# An antibody Fv against a beta-ketoacyl synthase

The target was a beta-ketoacyl synthase from Tistrella, or possibly one domain of it: MNTQTTLPGAQQAAAGARAATRPDAAAIEAWLVDYLADRLGRDRSEIRRTERFERMGVDSLAVVSMTGELEEWLGRKVEPTLAYDHPTVQDLAAALAG

The starting Fv, with its heavy (H:) and light (L:) chains each numbered sequentially: VH: QVQLVQSGAEVKKPGSSVKVSCKASGGSISKDAIHWVRQAPGQGLEWMGEILQAFGYIDYNQRFKGRVTITADESTSTAYMELSSLRSEDTAVYYCARENGKLGAYAIAIWGQGTLVTVSS VL: DIVMTQTPLSLSVTPGQPASISCRSSQSLLSSDGINYLHWYLQKPGQSPQLLIYEASNRFSGVPDRFSGSGSGTDFTLKISRVEAEDVGVYYCMQYVSIPVTFGQGTKLEIK

A model of the two together, with the target as the first chain:
Amino acid sequence: MNTQTTLPGAQQAAAGARAATRPDAAAIEAWLVDYLADRLGRDRSEIRRTERFERMGVDSLAVVSMTGELEEWLGRKVEPTLAYDHPTVQDLAAALAG
Amino acid sequence: QVQLVQSGAEVKKPGSSVKVSCKASGGSISKDAIHWVRQAPGQGLEWMGEILQAFGYIDYNQRFKGRVTITADESTSTAYMELSSLRSEDTAVYYCARENGKLGAYAIAIWGQGTLVTVSS
Amino acid sequence: DIVMTQTPLSLSVTPGQPASISCRSSQSLLSSDGINYLHWYLQKPGQSPQLLIYEASNRFSGVPDRFSGSGSGTDFTLKISRVEAEDVGVYYCMQYVSIPVTFGQGTKLEIK
Repeated sequence: MNTQTTLPGAQQAAAGARAATRPDAAAIEAWLVDYLADRLGRDRSEIRRTERFERMGVDSLAVVSMTGELEEWLGRKVEPTLAYDHPTVQDLAAALAG
Repeated sequence: QVQLVQSGAEVKKPGSSVKVSCKASGGSISKDAIHWVRQAPGQGLEWMGEILQAFGYIDYNQRFKGRVTITADESTSTAYMELSSLRSEDTAVYYCARENGKLGAYAIAIWGQGTLVTVSS
Repeated sequence: DIVMTQTPLSLSVTPGQPASISCRSSQSLLSSDGINYLHWYLQKPGQSPQLLIYEASNRFSGVPDRFSGSGSGTDFTLKISRVEAEDVGVYYCMQYVSIPVTFGQGTKLEIK
């Protein structure tokens, strides 16, 4: 039987706003869905993974905000142009995971 | 009950343009995407493009980009499709169709009656 | 472009007998949200297309329960458990995973 032993005061990942390890495409998709649902005032089920951001009403200013927050969460650079090259939740997450 | 009513049949010469109208009765055209689909005689369905006016979103089938222009006039609840540089192979019935917004994107459920455009010399 | 291939292209059915129509896509229509982005349409003679099945398996409002859709990924089936005279027309599958939206070439159903 393995018991998880942690030192007193074990570090929660210092990146509560940053992924502790390299997130996979599913984790990035989940983050994007949560972000878009909150920003657009929609239920998560309304965020389609293959719908273009522009069709959802995500304009260029919103793309800059989204990629900036995504960059903060990932701990690495995310250029807004990546969201234009990969303009859906599914495509952007795959590009960032790869 | 929402209906889409299209303009009447047209006979056009090669090289000219046609503009087909699509008026929504009983509702706005801005909040649900309007699609244009054509059907050549005896053939299947070919998607031409879409407009979602509320977000200023327009997209075209690349096959038609450069020849097709899709617009909408919210004040008259009317969408338009204009096809330029007409050729004989553009002879078709042209449909407008509206998404059912409750079923999500691309749930194209409400169709106009179709507009026959005949291109002949 | 995603190519949609229907089989058969034509079928003739005795009233009351079942019918089955296949649709195959050149790429998967299954999205990461678990949804297959595939619709079925019927175009009755002289009419505009009408939506029958959305997202592969959901009947649209007013569609009789003798119509059912199934399948996932690249292979989809529309079944009619007992064909009636009013079912005559051309059936199309449609994908919307990527632009351009594309349709199958159609399956003409006739009554024998």

All structures and binding outcomes here were computed as predictions, and none was measured.

## Round 1: H:E99V

H:E99 in CDR-H3 formed a salt bridge with target R55. Taken alone, the H:E99V variant was predicted to bind far less tightly than the incumbent, the starting Fv. It could not be placed reliably on the target, probably because valine left the arginine without a needed countercharge.

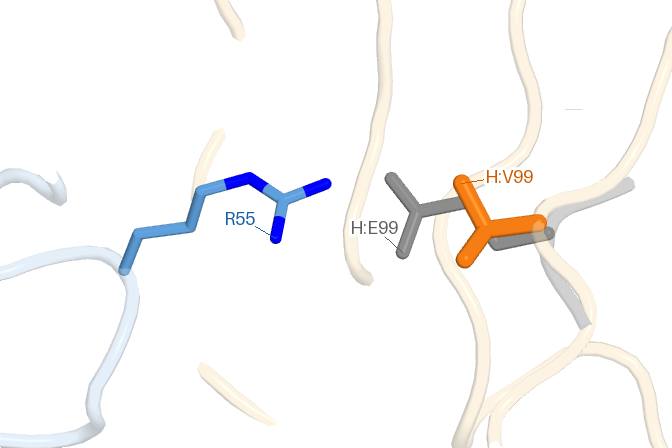
H:E99V overlaid on the earlier pose, with the old side chain gray, the new one orange and target R55 blue. Only one of the repeated predictions is pictured each time, with dashes for its possible hydrogen bonds; only those that persist from model to model count as bonds in the text.

## Round 2: H:L52W

H:L52 in CDR-H2 only grazed target R55. The H:L52W substitution sharply reduced predicted affinity and was dropped. No dependable binding mode emerged, which suggested that a bulky indole did not fit where leucine had.

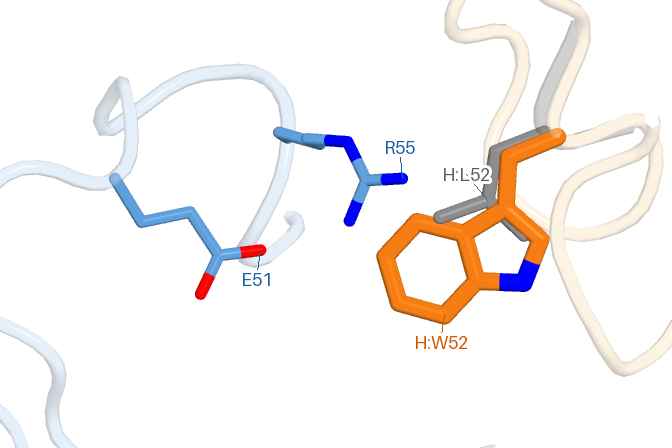
H:L52W overlaid on the earlier pose, beside target E51 and R55.

## Round 3: H:F55Q

H:F55 in CDR-H2 lay against target M56 and G57. H:F55Q was roughly binding-neutral in the model, and the incumbent stayed. Glutamine kept only the G57 contact, so the aromatic ring appeared dispensable.

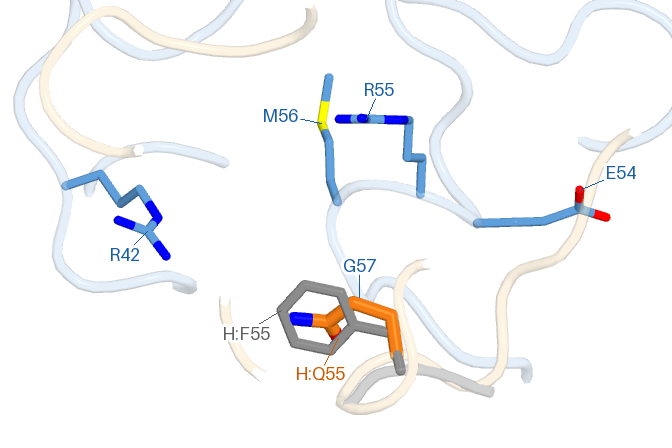
H:F55Q with target R55, M56 and G57.

## Round 4: H:F55N

The same phenylalanine, resting on target M56 and G57, became asparagine. H:F55N was a predicted improvement and became the incumbent. Asparagine gave up M56 but met G57 and hydrogen-bonded to the target's backbone at R55. Elsewhere, H:L103 gained a backbone hydrogen bond to target R48. One methylene shorter than glutamine, asparagine plausibly held its amide at a better distance from the backbone.

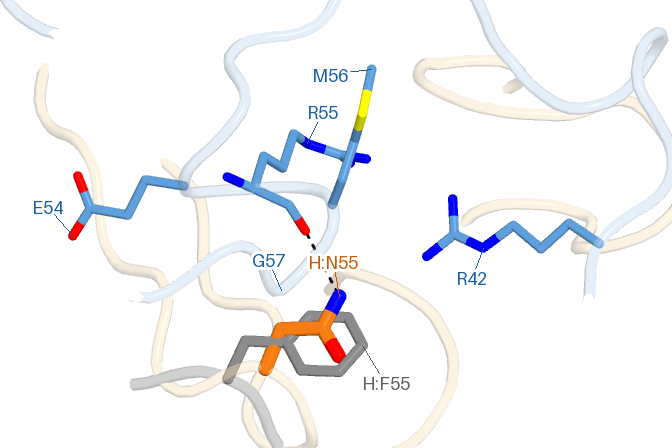
H:F55N beside target residues E54 through G57.

## Round 5: L:S31A + L:V97Y

L:S31 in CDR-L1 hydrogen-bonded to target Q90, and L:V97 in CDR-L3 brushed target T50. Scoring L:S31A + L:V97Y suggested better predicted binding, and both edits were carried forward.

Alanine only skimmed those two residues, while tyrosine packed against T50 and took over the bond to Q90. H:Y106 traded its hydrogen bond to target R55 for packing and a backbone bond at target E51, and the H:L103 bond disappeared. Tyrosine's reach may have helped, but neither edit was tested alone.

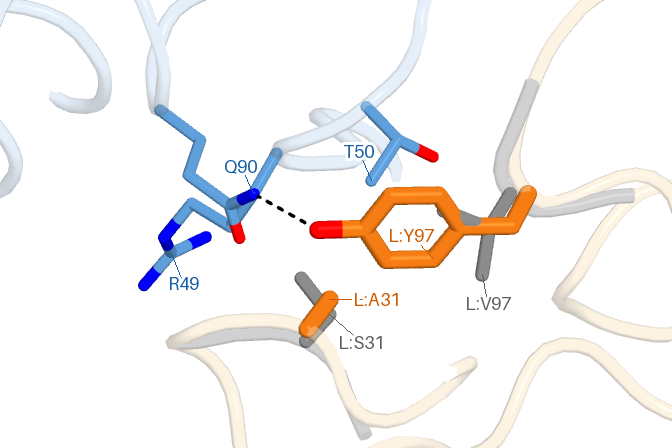
L:S31A + L:V97Y with target R49, T50 and Q90.

## Round 6: H:Y57T

H:Y57 in CDR-H2 leaned on target E54 and R55. On its own, H:Y57T was expected to bind much less tightly than the incumbent and was discarded. The model found no convincing complex, perhaps because threonine was too short to cover the surface that the ring had.

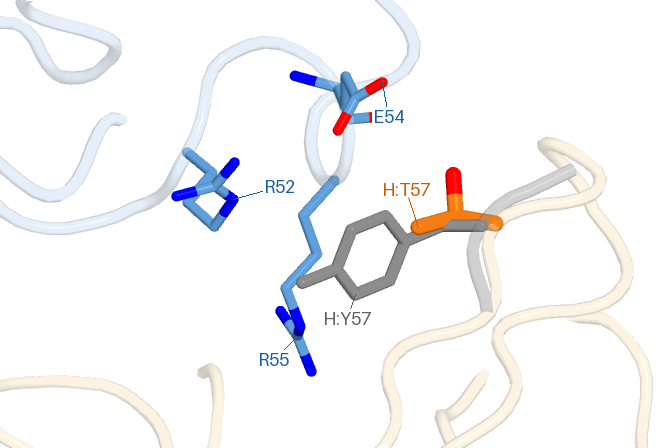
H:Y57T overlaid on the earlier pose, with target R52, E54 and R55.

## Round 7: H:N55D + L:I99Y

H:N55 bonded to the backbone of target R55 and now touched both M56 and G57, while L:I99 in CDR-L3 scarcely reached target R52. H:N55D + L:I99Y reduced computed affinity, so the incumbent stood.

Aspartate kept only the G57 contact. The new tyrosine packed against target R52, to which H:Y57 gained a hydrogen bond. Aspartate's lack of a side-chain donor was a possible cause, though this round could not separate the edits.

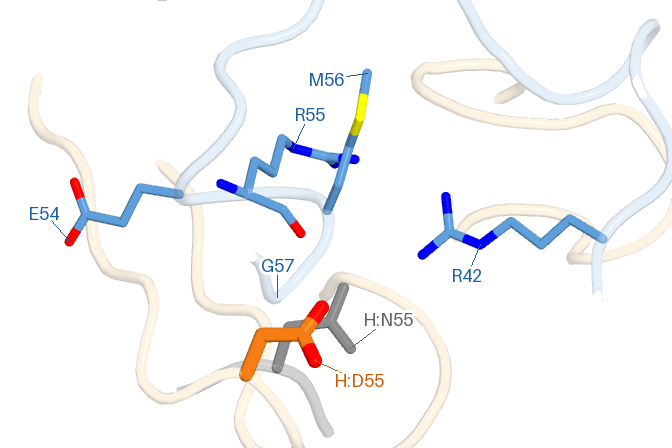
H:N55D with target R55, M56 and G57.

## Round 8: H:L52F + H:Y57L

In the incumbent, H:L52 rested against target R55, and H:Y57 against target E54 and R55. H:L52F + H:Y57L was a large loss for predicted binding and was not kept. No reliable pose remained. Either edit could have disturbed the packing around the arginine, one by adding a ring and the other by removing one.

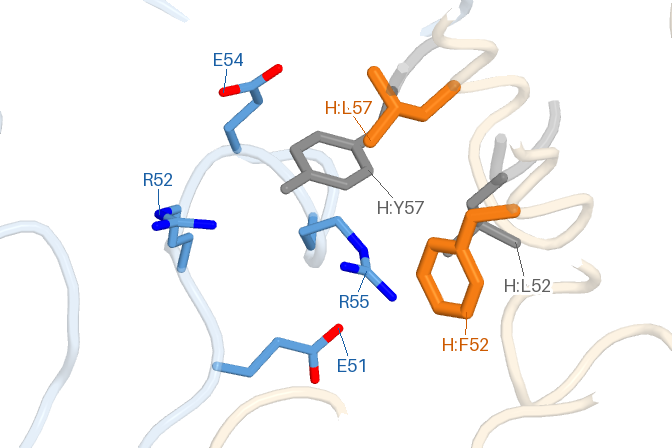
H:L52F + H:Y57L with target E51, R52, E54 and R55.

## Round 9: H:N55S

H:N55, with its backbone bond to target R55 and its contacts with M56 and G57, became serine. H:N55S was a likely setback in the model, and asparagine stayed. Serine preserved the hydrogen bond but lost the packing, implying that this position benefited from having both.

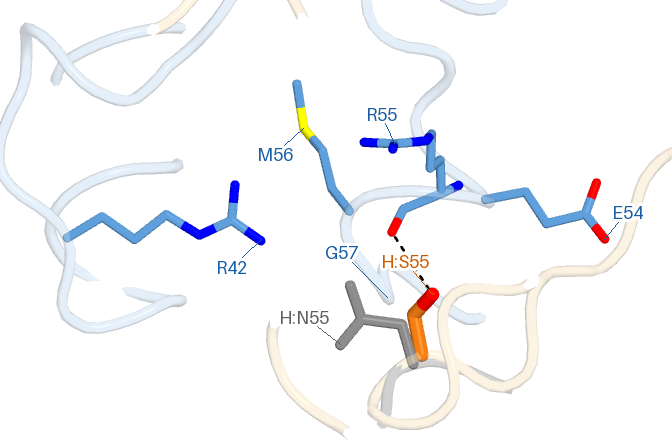
H:N55S beside target residues E54 through G57.

## Round 10: H:E50W

H:E50 in CDR-H2 made a salt bridge with target R55. Scoring H:E50W pointed to far poorer predicted binding, and the edit was rejected. The variant had no well-defined placement. Lost charge, added bulk or both could have been responsible.

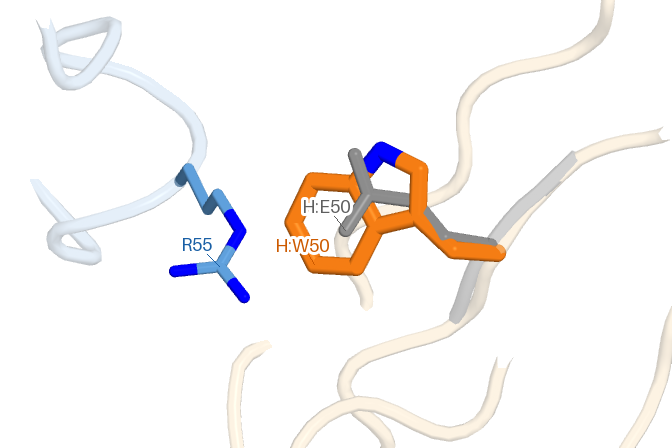
H:E50W overlaid on the earlier pose, beside target R55.

## Round 11: H:Y106R

H:Y106 in CDR-H3 packed against target E51 and R55 and bonded to the E51 backbone. Taken alone, H:Y106R was predicted to bind about as tightly as the incumbent, which was retained. Arginine still lay against target R55 and hydrogen-bonded to target T50, apparently offsetting the lost E51 contacts.

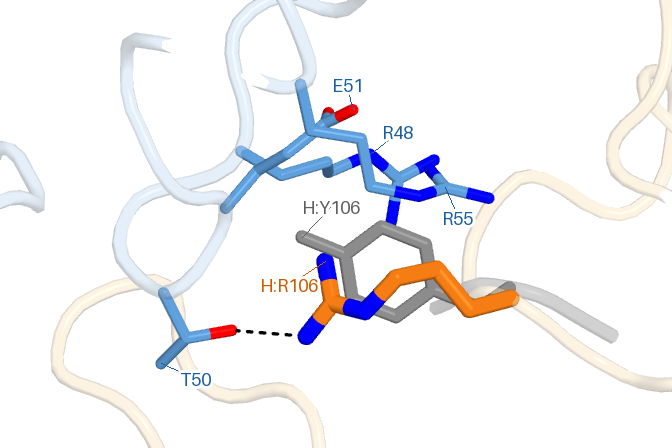
H:Y106R with target R48, T50, E51 and R55.

## Round 12: H:L52Y

H:L52, in contact with target R55, became tyrosine. The substitution greatly reduced modelled affinity and was dropped. As with tryptophan, no trustworthy complex resulted, consistent with a space unsuited to aromatic rings.

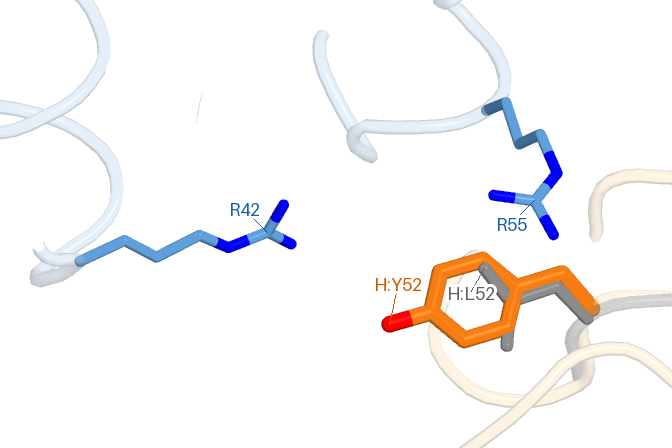
H:L52Y overlaid on the earlier pose, with target R42 and R55.

## Round 13: L:I99Y

L:I99, at the fringe of target R52, was now changed alone. L:I99Y was a gain for predicted binding and entered the incumbent.

Tyrosine packed against target R52, and H:Y57 gained a hydrogen bond to it. H:E50 added packing against target R55, and H:L103 recovered its bond to target R48. Meanwhile, H:L52 eased off R55 and H:Y106 lost its contacts with target E51. The ring probably offered R52 a broader surface, as aromatic faces often do for arginine. The result also implicated H:N55D in the round 7 setback.

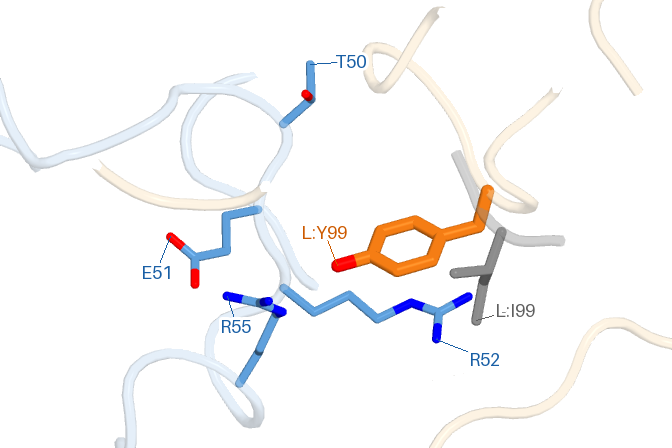
L:I99Y with target T50, E51, R52 and R55.

## Round 14: H:N55F

H:N55, bonded to the backbone of target R55 and touching G57, reverted to phenylalanine. H:N55F was a predicted setback and was not kept. The ring covered target M56 and G57, and L:S32 gained packing against target Q90, but the backbone bond vanished. The extra packing seemingly could not repay that loss.

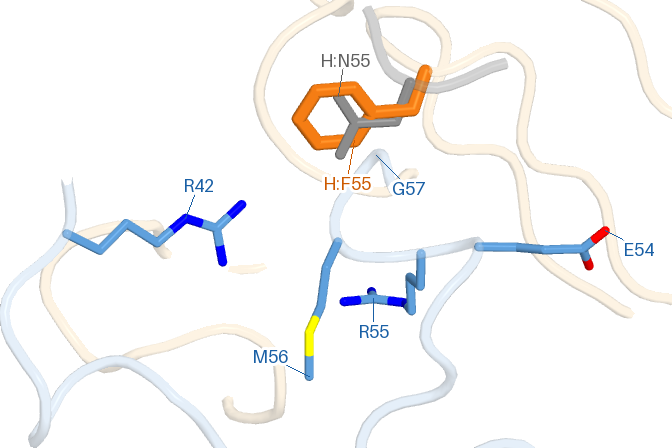
H:N55F with target R55, M56 and G57.

## Round 15: H:Y106F + L:S32I

H:Y106 now both lay against and hydrogen-bonded to target R55. L:S32 in CDR-L1 hydrogen-bonded to target E29 and Q90, including a backbone bond to Q90. Scoring H:Y106F + L:S32I suggested much poorer predicted binding, and the incumbent stood.

Phenylalanine kept only the packing, while isoleucine replaced serine's bonds with packing against target A25, A26 and E29. L:D33 gained a salt bridge to target R49, and L:Y37 lost its packing against target R48. The missing hydroxyls probably mattered, although their separate costs were unknown.

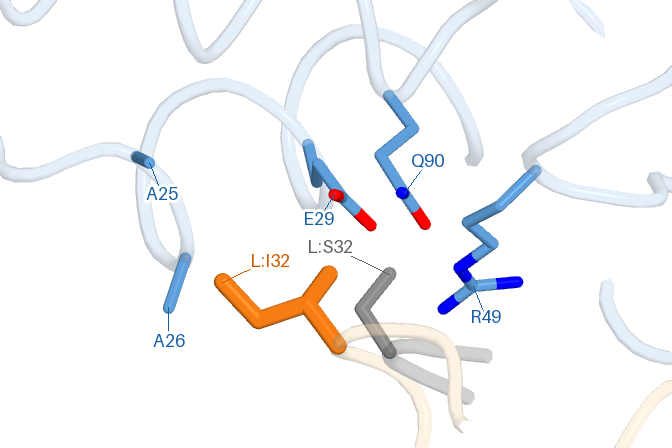
L:S32I with target A25, A26, E29, R49 and Q90.

## Round 16: H:L52D

H:L52 by now made only glancing contact with target R55. By itself, H:L52D was expected to bind far less tightly than the incumbent and was discarded. No credible pose was found, an effect that so faint a contact did not explain. Since both larger and smaller replacements fared badly, leucine's nonpolar shape may have supported the binding site itself.

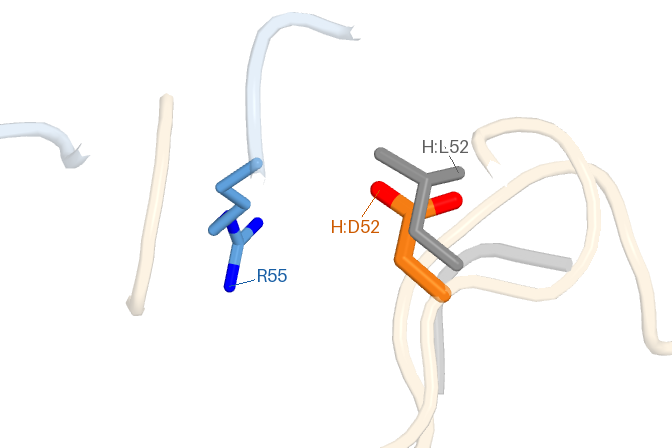
H:L52D beside target R55.

## Round 17: H:L52D + L:Y99T

H:L52 bordered target R55, and L:Y99 lay against target R52. H:L52D + L:Y99T was a heavy loss for computed binding and was rejected. Again the complex could not be modelled with confidence. H:L52D had done as much alone, so the effect of L:Y99T remained unknown.

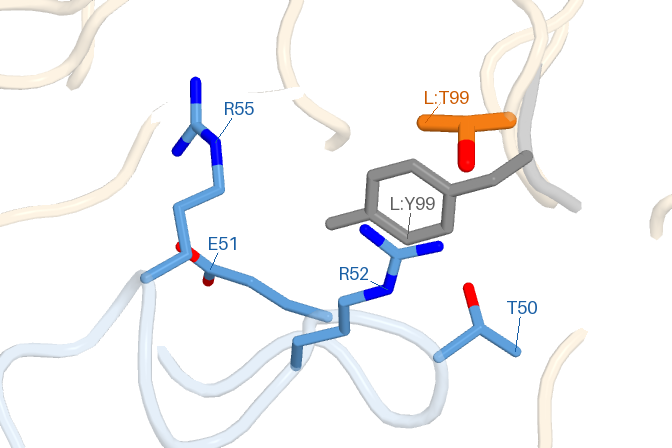
L:Y99T overlaid on the earlier pose, with target T50, E51, R52 and R55.

## The final design and what the target favored

The best design, from round 13, carried H:F55N + L:S31A + L:V97Y + L:I99Y. It was predicted to bind far better than the starting Fv, with moderate confidence in its modelled interface.

Its sequence was: VH: QVQLVQSGAEVKKPGSSVKVSCKASGGSISKDAIHWVRQAPGQGLEWMGEILQANGYIDYNQRFKGRVTITADESTSTAYMELSSLRSEDTAVYYCARENGKLGAYAIAIWGQGTLVTVSS VL: DIVMTQTPLSLSVTPGQPASISCRSSQSLLASDGINYLHWYLQKPGQSPQLLIYEASNRFSGVPDRFSGSGSGTDFTLKISRVEAEDVGVYYCMQYYSYPVTFGQGTKLEIK

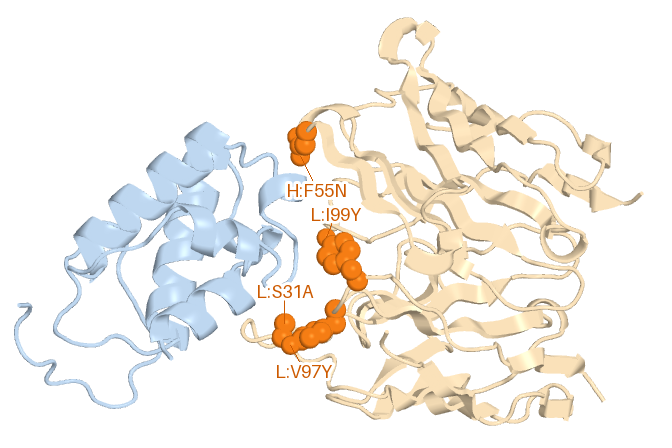
The final complex, with the target pale blue, the binder pale orange and the side chains that differ from the start as orange spheres.

The predictions favored a binder that surrounded the target's arginines with carboxylates and tyrosines. Target R55 was central, held by salt bridges from H:E50 and H:E99 and flanked by H:Y57 and H:Y106, the last of which could give way to arginine. Nearby, leucine was preferred at H:52. Asparagine did best at H:55, apparently by combining a bond to the target's backbone with packing against G57.

Target R52 met H:Y57, L:Y99 and a salt bridge from H:D59, while target R48 met L:Y37, H:L103 and a salt bridge from L:E55, though neither bridge was tested by an edit. Around target E29, T50 and Q90, the favored arrangement used the hydrogen-bonding residues L:S32 and L:Y97, with alanine at L:31.

The predictions argued against removing either glutamate beside target R55, shortening H:Y57, placing an aromatic ring or aspartate at H:52, or stripping the hydroxyls from H:Y106 and L:S32 together.